# Mutating a minibinder against UPF0435 protein STAPHY8AQ_30020

The target is UPF0435 protein STAPHY8AQ_30020, from the Terrabacteria group.

Target sequence: MATTNEEMITEIRQKLNIVNKALIDPDKFKDADQNEIKEIHQFVTSKDSFSPSEVTAIADALGELRQ

Starting binder sequence: SERRLRRRIRKLLSKLDLSPRVIEEITDEVVEIHLNAKSREEARSLVRAALRIAFAGNVPPSLKAAAKRVIEEIIEVVLSQ

A model of the two together, with the target as the first chain:
Amino acid sequence: MATTNEEMITEIRQKLNIVNKALIDPDKFKDADQNEIKEIHQFVTSKDSFSPSEVTAIADALGELRQ
Amino acid sequence: SERRLRRRIRKLLSKLDLSPRVIEEITDEVVEIHLNAKSREEARSLVRAALRIAFAGNVPPSLKAAAKRVIEEIIEVVLSQ
């Protein structure tokens, strides 16, 4: 299935169980590099669970891609 | 061998001002990806993502360019196994 940046970010946010959805806003990634988002998406979907520190690190890595 | 792979990964990570505990955690994760990946492309993608994520909170801004280079060097080491 072809997946847009926004769809991949939505799936990442859901997998991380982030309650504050503004923390990771799919609309902020429309112009981001799709291959970099795909790599993080693949990593996140490959794991069963995440510690709070891992969630923070993933959010930080995504923040670097937003701009 | 796995022992040689770990040594090479640790050496590359030592360039980035990372604590020994962080280096061991990253090395363990990269080796696990290497052992379980189903293709070279999967290993490349998962290792790059794992390193980018690990570095986002641990590598100071002055070392960001070095970190990008280290990511690609570690990938090359993994894929040469």

All structures and binding effects described here are inferred by computation, not measured.

## I53F+K64N

I53F+K64N is predicted to bind far more loosely than the starting sequence. Binder Ile53, on helix 3, originally nestles against target Phe43, Ala57 and Ile58, while binder Lys64, on helix 4, forms a salt bridge with target Glu64. The variant has no reliable bound arrangement. An aromatic ring may crowd the hydrophobic patch, and asparagine lacks the charge for the bridge, but these effects cannot be separated.

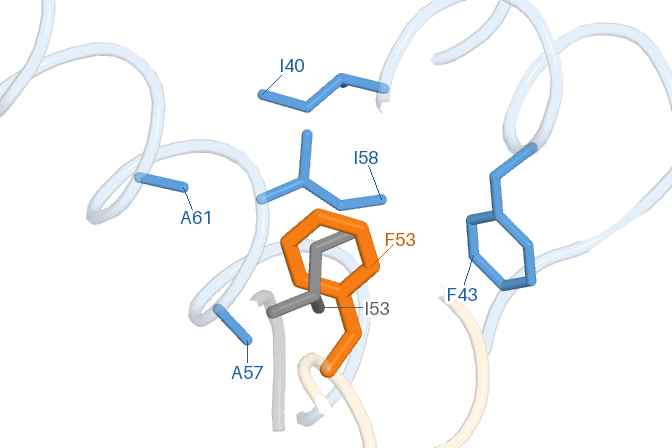
I53F, with the old side chain in gray, the new one in orange, and target Ile40, Phe43, Ala57, Ile58 and Ala61 in blue. In every panel, a dashed line is a polar contact in that particular model; the text follows the consensus of the predictions, so the two can differ.

## D17G+G57A

After D17G+G57A, the modelled interface is more stable. Binder position 17 lies in a loop and makes no lasting target contact with either residue. On helix 3, binder Gly57 grazes target Asp60, and its alanine replacement also brushes target Ala57. Alanine may steady the helix, although either mutation could be responsible. This variant becomes the parent sequence, the basis for further mutation.

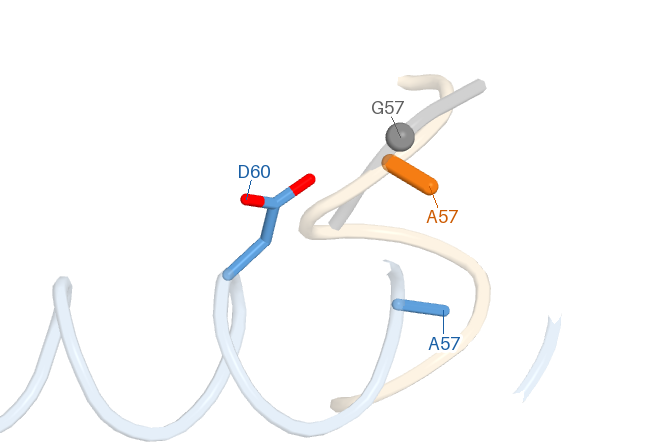
G57A beside target Ala57 and Asp60.

## L46N+R48N

With L46N+R48N, binding is expected to be much looser than with the parent sequence. On binder helix 3, Leu46 rests against target Gln42 and Phe43, and binder Arg48 forms a salt bridge with target Glu39. The variant cannot be placed with confidence, perhaps because asparagine supplies neither a hydrophobic surface nor a positive charge. Both mutations are dropped.

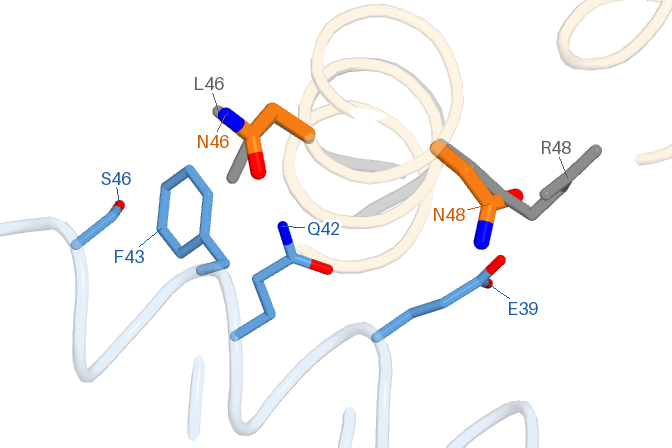
L46N+R48N overlaid on the parent's pose, with target Glu39, Gln42, Phe43 and Ser46.

## I71R

I71R is predicted to enhance affinity over the parent sequence. Neither isoleucine nor arginine at this helix 4 position touches the target consistently, but binder Arg52 gains contact with target Leu65. The effect appears indirect, and the contacts do not reveal how it arises. I71R joins the parent sequence.

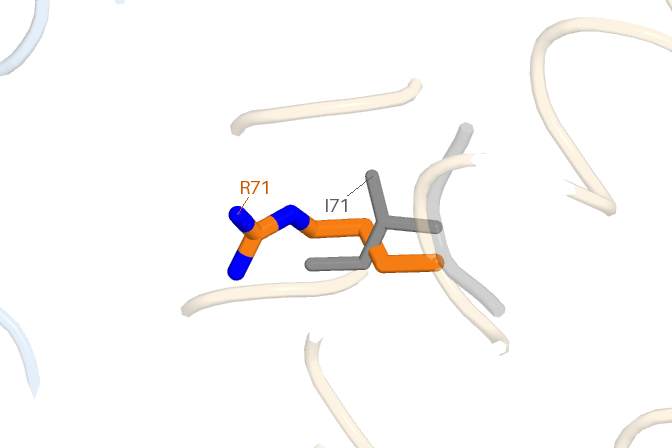
I71R, with no target residue near enough to draw.

## A50T+I53V

A50T+I53V is computed to bind far more weakly than the parent sequence. Binder Ala50 lies against target Phe43, and binder Ile53 now meets target Phe43, Ala57, Ile58 and Ala61. No dependable complex emerges for the variant. Threonine may crowd the target's ring, while the shorter valine may leave the patch underfilled. Neither is kept.

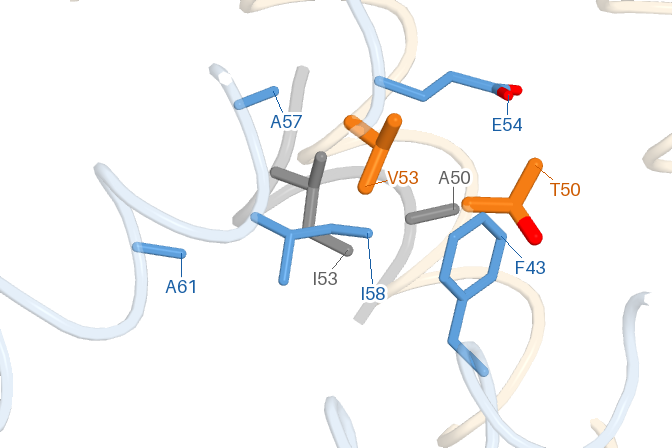
A50T+I53V with target Phe43, Glu54, Ala57, Ile58 and Ala61.

## I53D

The predicted interface after I53D is far less stable. This mutation isolates binder Ile53, and its contacts with target Phe43, Ala57, Ile58 and Ala61 give way to an uncertain placement. Burying a carboxylate among nonpolar side chains is costly, which plausibly explains the loss. Isoleucine stays.

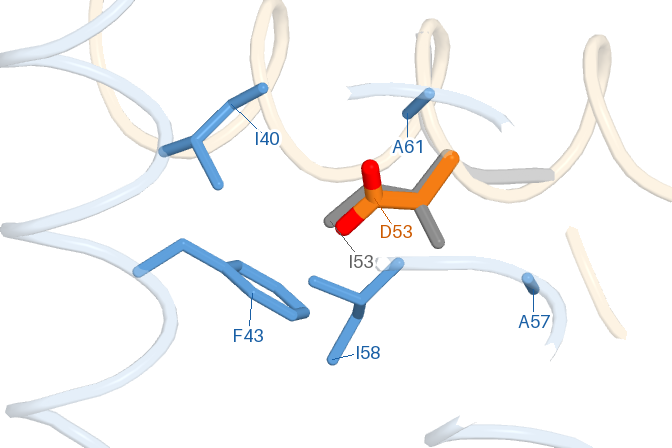
I53D overlaid on the parent's pose, with target Ile40, Phe43, Ala57, Ile58 and Ala61.

## A57L

With A57L, the binder is expected to hold much more loosely than the parent sequence. Binder Ala57 by now sits against the target's own Ala57, whereas the leucine variant has no well-defined binding position. The helices may approach too closely here for much more than a methyl group. Alanine is retained.

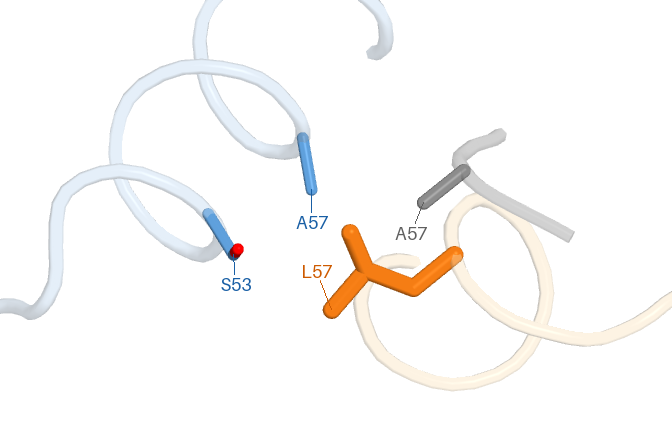
A57L beside target Ser53 and Ala57.

## R52I

R52I is predicted to reduce affinity sharply. In the parent sequence, Arg52 on helix 3 lies along target Glu36, Ile40 and Leu65 and forms a salt bridge with that glutamate. Isoleucine yields no trustworthy complex. Hydrophobicity alone seems insufficient where arginine offers both reach and a charged tip, and the mutation is discarded.

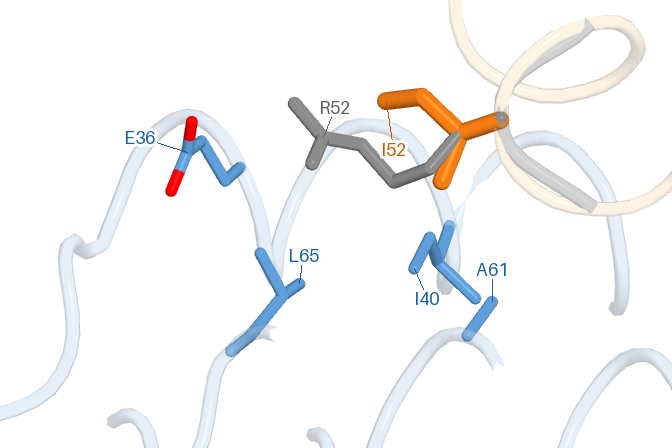
R52I overlaid on the parent's pose, with target Glu36, Ile40, Ala61 and Leu65.

## A57I

A57I is modelled as binding more loosely than the parent sequence. Where alanine meets only target Ala57, isoleucine also reaches target Ser53 and Glu54. Binder Ile53 gains contact with target Glu54, and binder Arg52 gains a salt bridge to target Glu64 but no longer lies against target Glu36 and Ile40. Binder Glu29 leaves target Phe43 and approaches the like-charged target Glu54. The extra bulk appears to shift the interface at a net cost, and A57I is not kept.

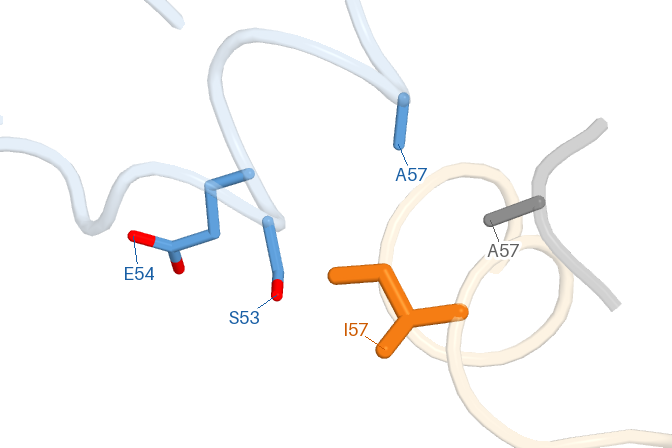
A57I beside target Ser53, Glu54 and Ala57.

## A49R+K64R

After A49R+K64R, the computed interface is much less stable. Binder Ala49, on helix 3, fits against target Glu39 and Phe43, and binder Lys64 pairs with target Glu64. The variant's contacts cannot be assigned reliably. Because K64R preserves charge, crowding at position 49 is the likelier cause, although neither mutation is tested alone. The parent sequence stands.

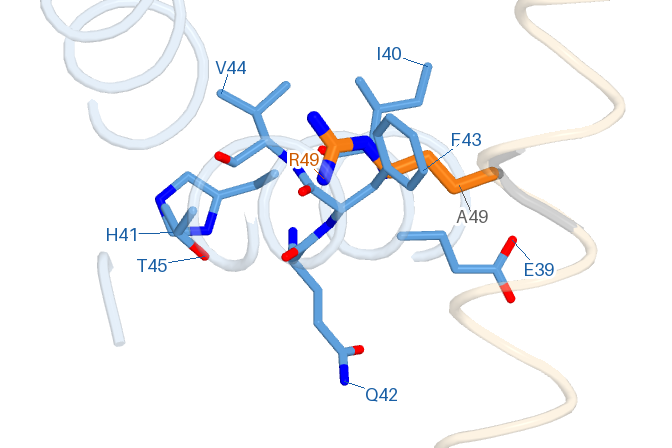
A49R overlaid on the parent's pose, with target Glu39, Ile40, His41, Gln42, Phe43, Val44 and Thr45.

## E42N+A56N

With E42N+A56N, binding is expected to be far weaker than with the parent sequence. On helix 3, binder Glu42 only skims target Gln42, while binder Ala56 tucks against target Asp60 and Ala61. The variant finds no convincing placement. A larger, polar residue may fit poorly at position 56, though E42N could contribute. Both are set aside.

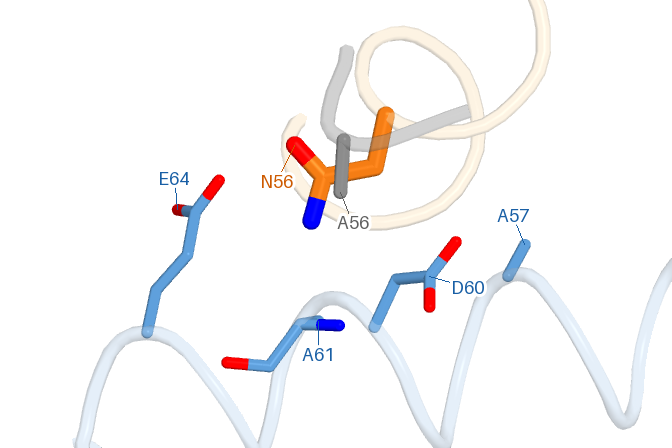
A56N with target Ala57, Asp60, Ala61 and Glu64.

## S62E+A65P

S62E+A65P is predicted to enhance affinity relative to the parent sequence. Both positions lie on binder helix 4, without persistent target contacts before or after mutation. Proline might stiffen the backbone near the start of the helix, but the contacts do not explain the gain. Both mutations enter the parent sequence.

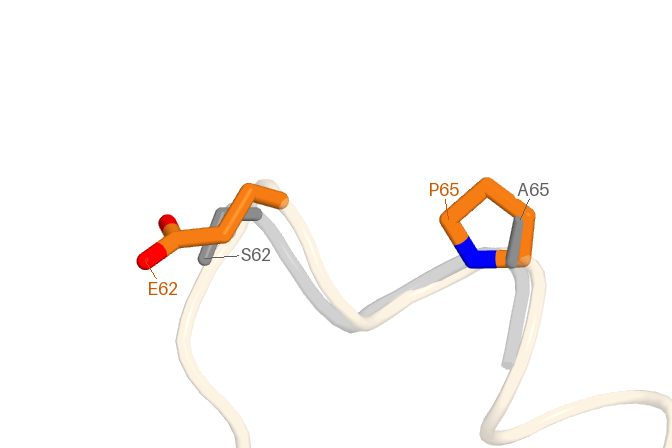
S62E+A65P, with no target residue close enough to show.

## R48M+R52E

R48M+R52E is computed to bind much more loosely than the parent sequence. Binder Arg48 and Arg52 form salt bridges with target Glu39 and Glu36, respectively, and no clear bound arrangement survives their replacement. Methionine removes one positive charge and glutamate reverses the other, probably turning attraction to this acidic stretch into repulsion. The arginines remain.

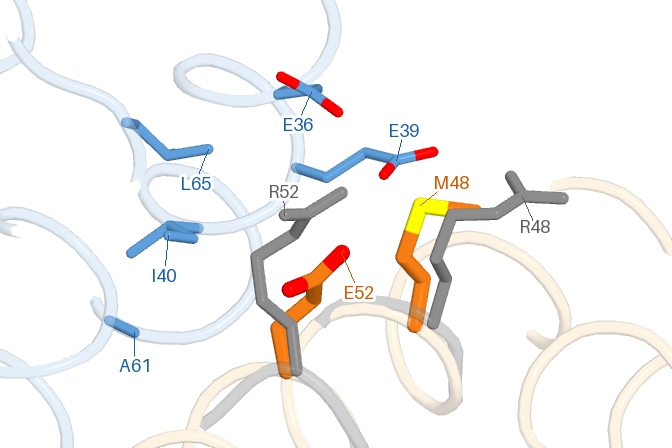
R48M+R52E overlaid on the parent's pose, with target Glu36, Glu39, Ile40, Ala61 and Leu65.

## R52K+I53W

The modelled interface after R52K+I53W is far less stable, and the variant's position on the target is uncertain. Lysine keeps the charge of binder Arg52 but may not reproduce its fit along target Glu36, Ile40 and Leu65. Tryptophan may overfill the site of binder Ile53 beside target Phe43 and Ile58. Either could account for the loss, and neither is carried forward.

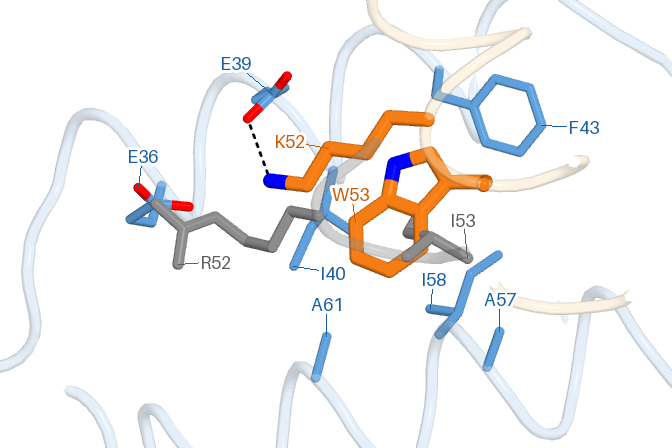
R52K+I53W with target Glu36, Glu39, Ile40, Phe43, Ala57, Ile58 and Ala61.

## R48K+A56I

With R48K+A56I, the binder is expected to hold far less tightly than the parent sequence. Binder Lys48 retains arginine's salt bridge to target Glu39 and adds one to target Glu36. Binder Ile56 extends alanine's contacts with target Asp60 and Ala61 to target Ala57 and Glu64.

Elsewhere, binder Arg52 gains a bridge to target Glu64 but loses target Leu65, binder Ile53 loses target Ala61, and binder Ala57 parts from target Ala57. As with A57I, new contacts seem not to compensate for disturbed packing. The variant is dropped.

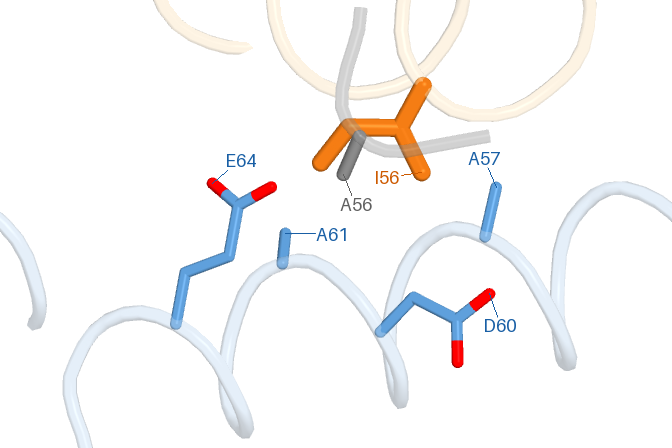
A56I with target Ala57, Asp60, Ala61 and Glu64.

## L46K+A50F

L46K+A50F is predicted to reduce affinity greatly. In the parent sequence, Leu46 and Ala50 both lean on target Phe43, with the leucine also meeting target Gln42. The variant cannot be positioned reliably. A charge beside the target's ring and a bulky group in alanine's place may each spoil the fit. Neither is adopted.

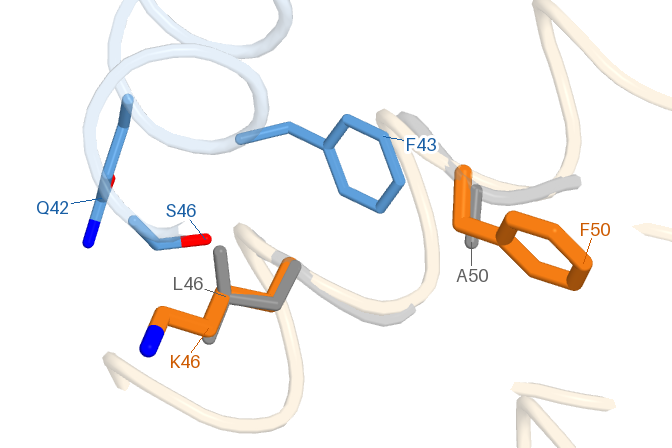
L46K+A50F overlaid on the parent's pose, with target Gln42, Phe43 and Ser46.

## A50F+I53M

A50F+I53M is modelled as binding far more weakly than the parent sequence. Binder Ala50 and Ile53 both contact target Phe43, and their replacements give no dependable complex despite being nonpolar. Shape therefore seems to matter as well as hydrophobicity. Both variants containing A50F fare poorly, but neither isolates it. The parent sequence is unchanged.

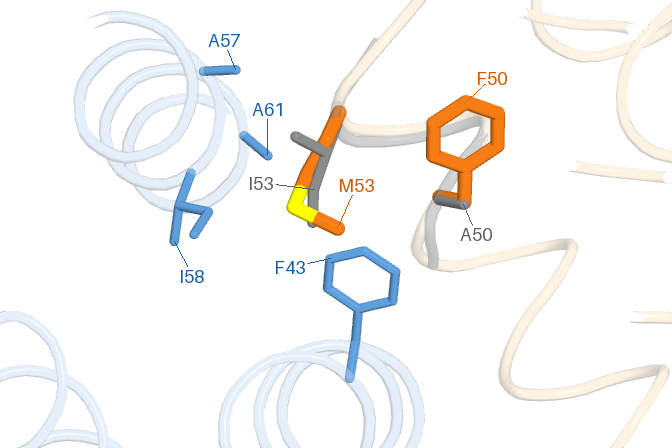
A50F+I53M with target Phe43, Ala57, Ile58 and Ala61.

## D17G+G57A+S62E+A65P+I71R

The best design overall carries these mutations. It is predicted to bind far better than the starting sequence, with a confidently modelled interface.

Final binder sequence: SERRLRRRIRKLLSKLGLSPRVIEEITDEVVEIHLNAKSREEARSLVRAALRIAFAANVPPELKPAAKRVREEIIEVVLSQ

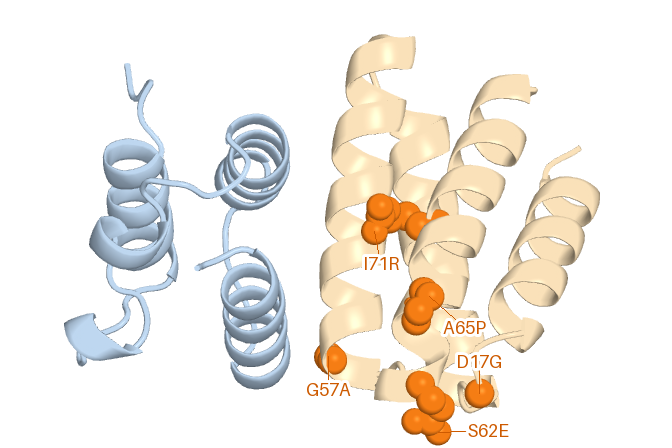
The final complex, with the target in pale blue, the binder in pale orange, and side chains that differ from the start as orange spheres.

## What this target wants from a binder

The predictions favor a closely fitted nonpolar face on binder helix 3. Binder Leu46, Ala49, Ala50 and Ile53 gather around target Phe43, with the isoleucine also reaching target Ala57, Ile58 and Ala61. Alanine is favored at binder positions 49, 50, 56 and 57, where space appears limited.

Beside this face, the predictions favor binder Arg48 and Arg52 opposite target Glu39 and Glu36. Salt bridges also link binder Lys64 to target Glu64 and binder Glu29 to target Lys47, while binder Ser45 hydrogen-bonds to target Gln42, although their individual contributions are untested.

The changes to avoid are enlarging the interface alanines, placing polar or differently shaped residues in the hydrophobic patch, and removing positive charge opposite the target's glutamates. The predicted gains come from variants that preserve this face and alter positions at its edge or away from it.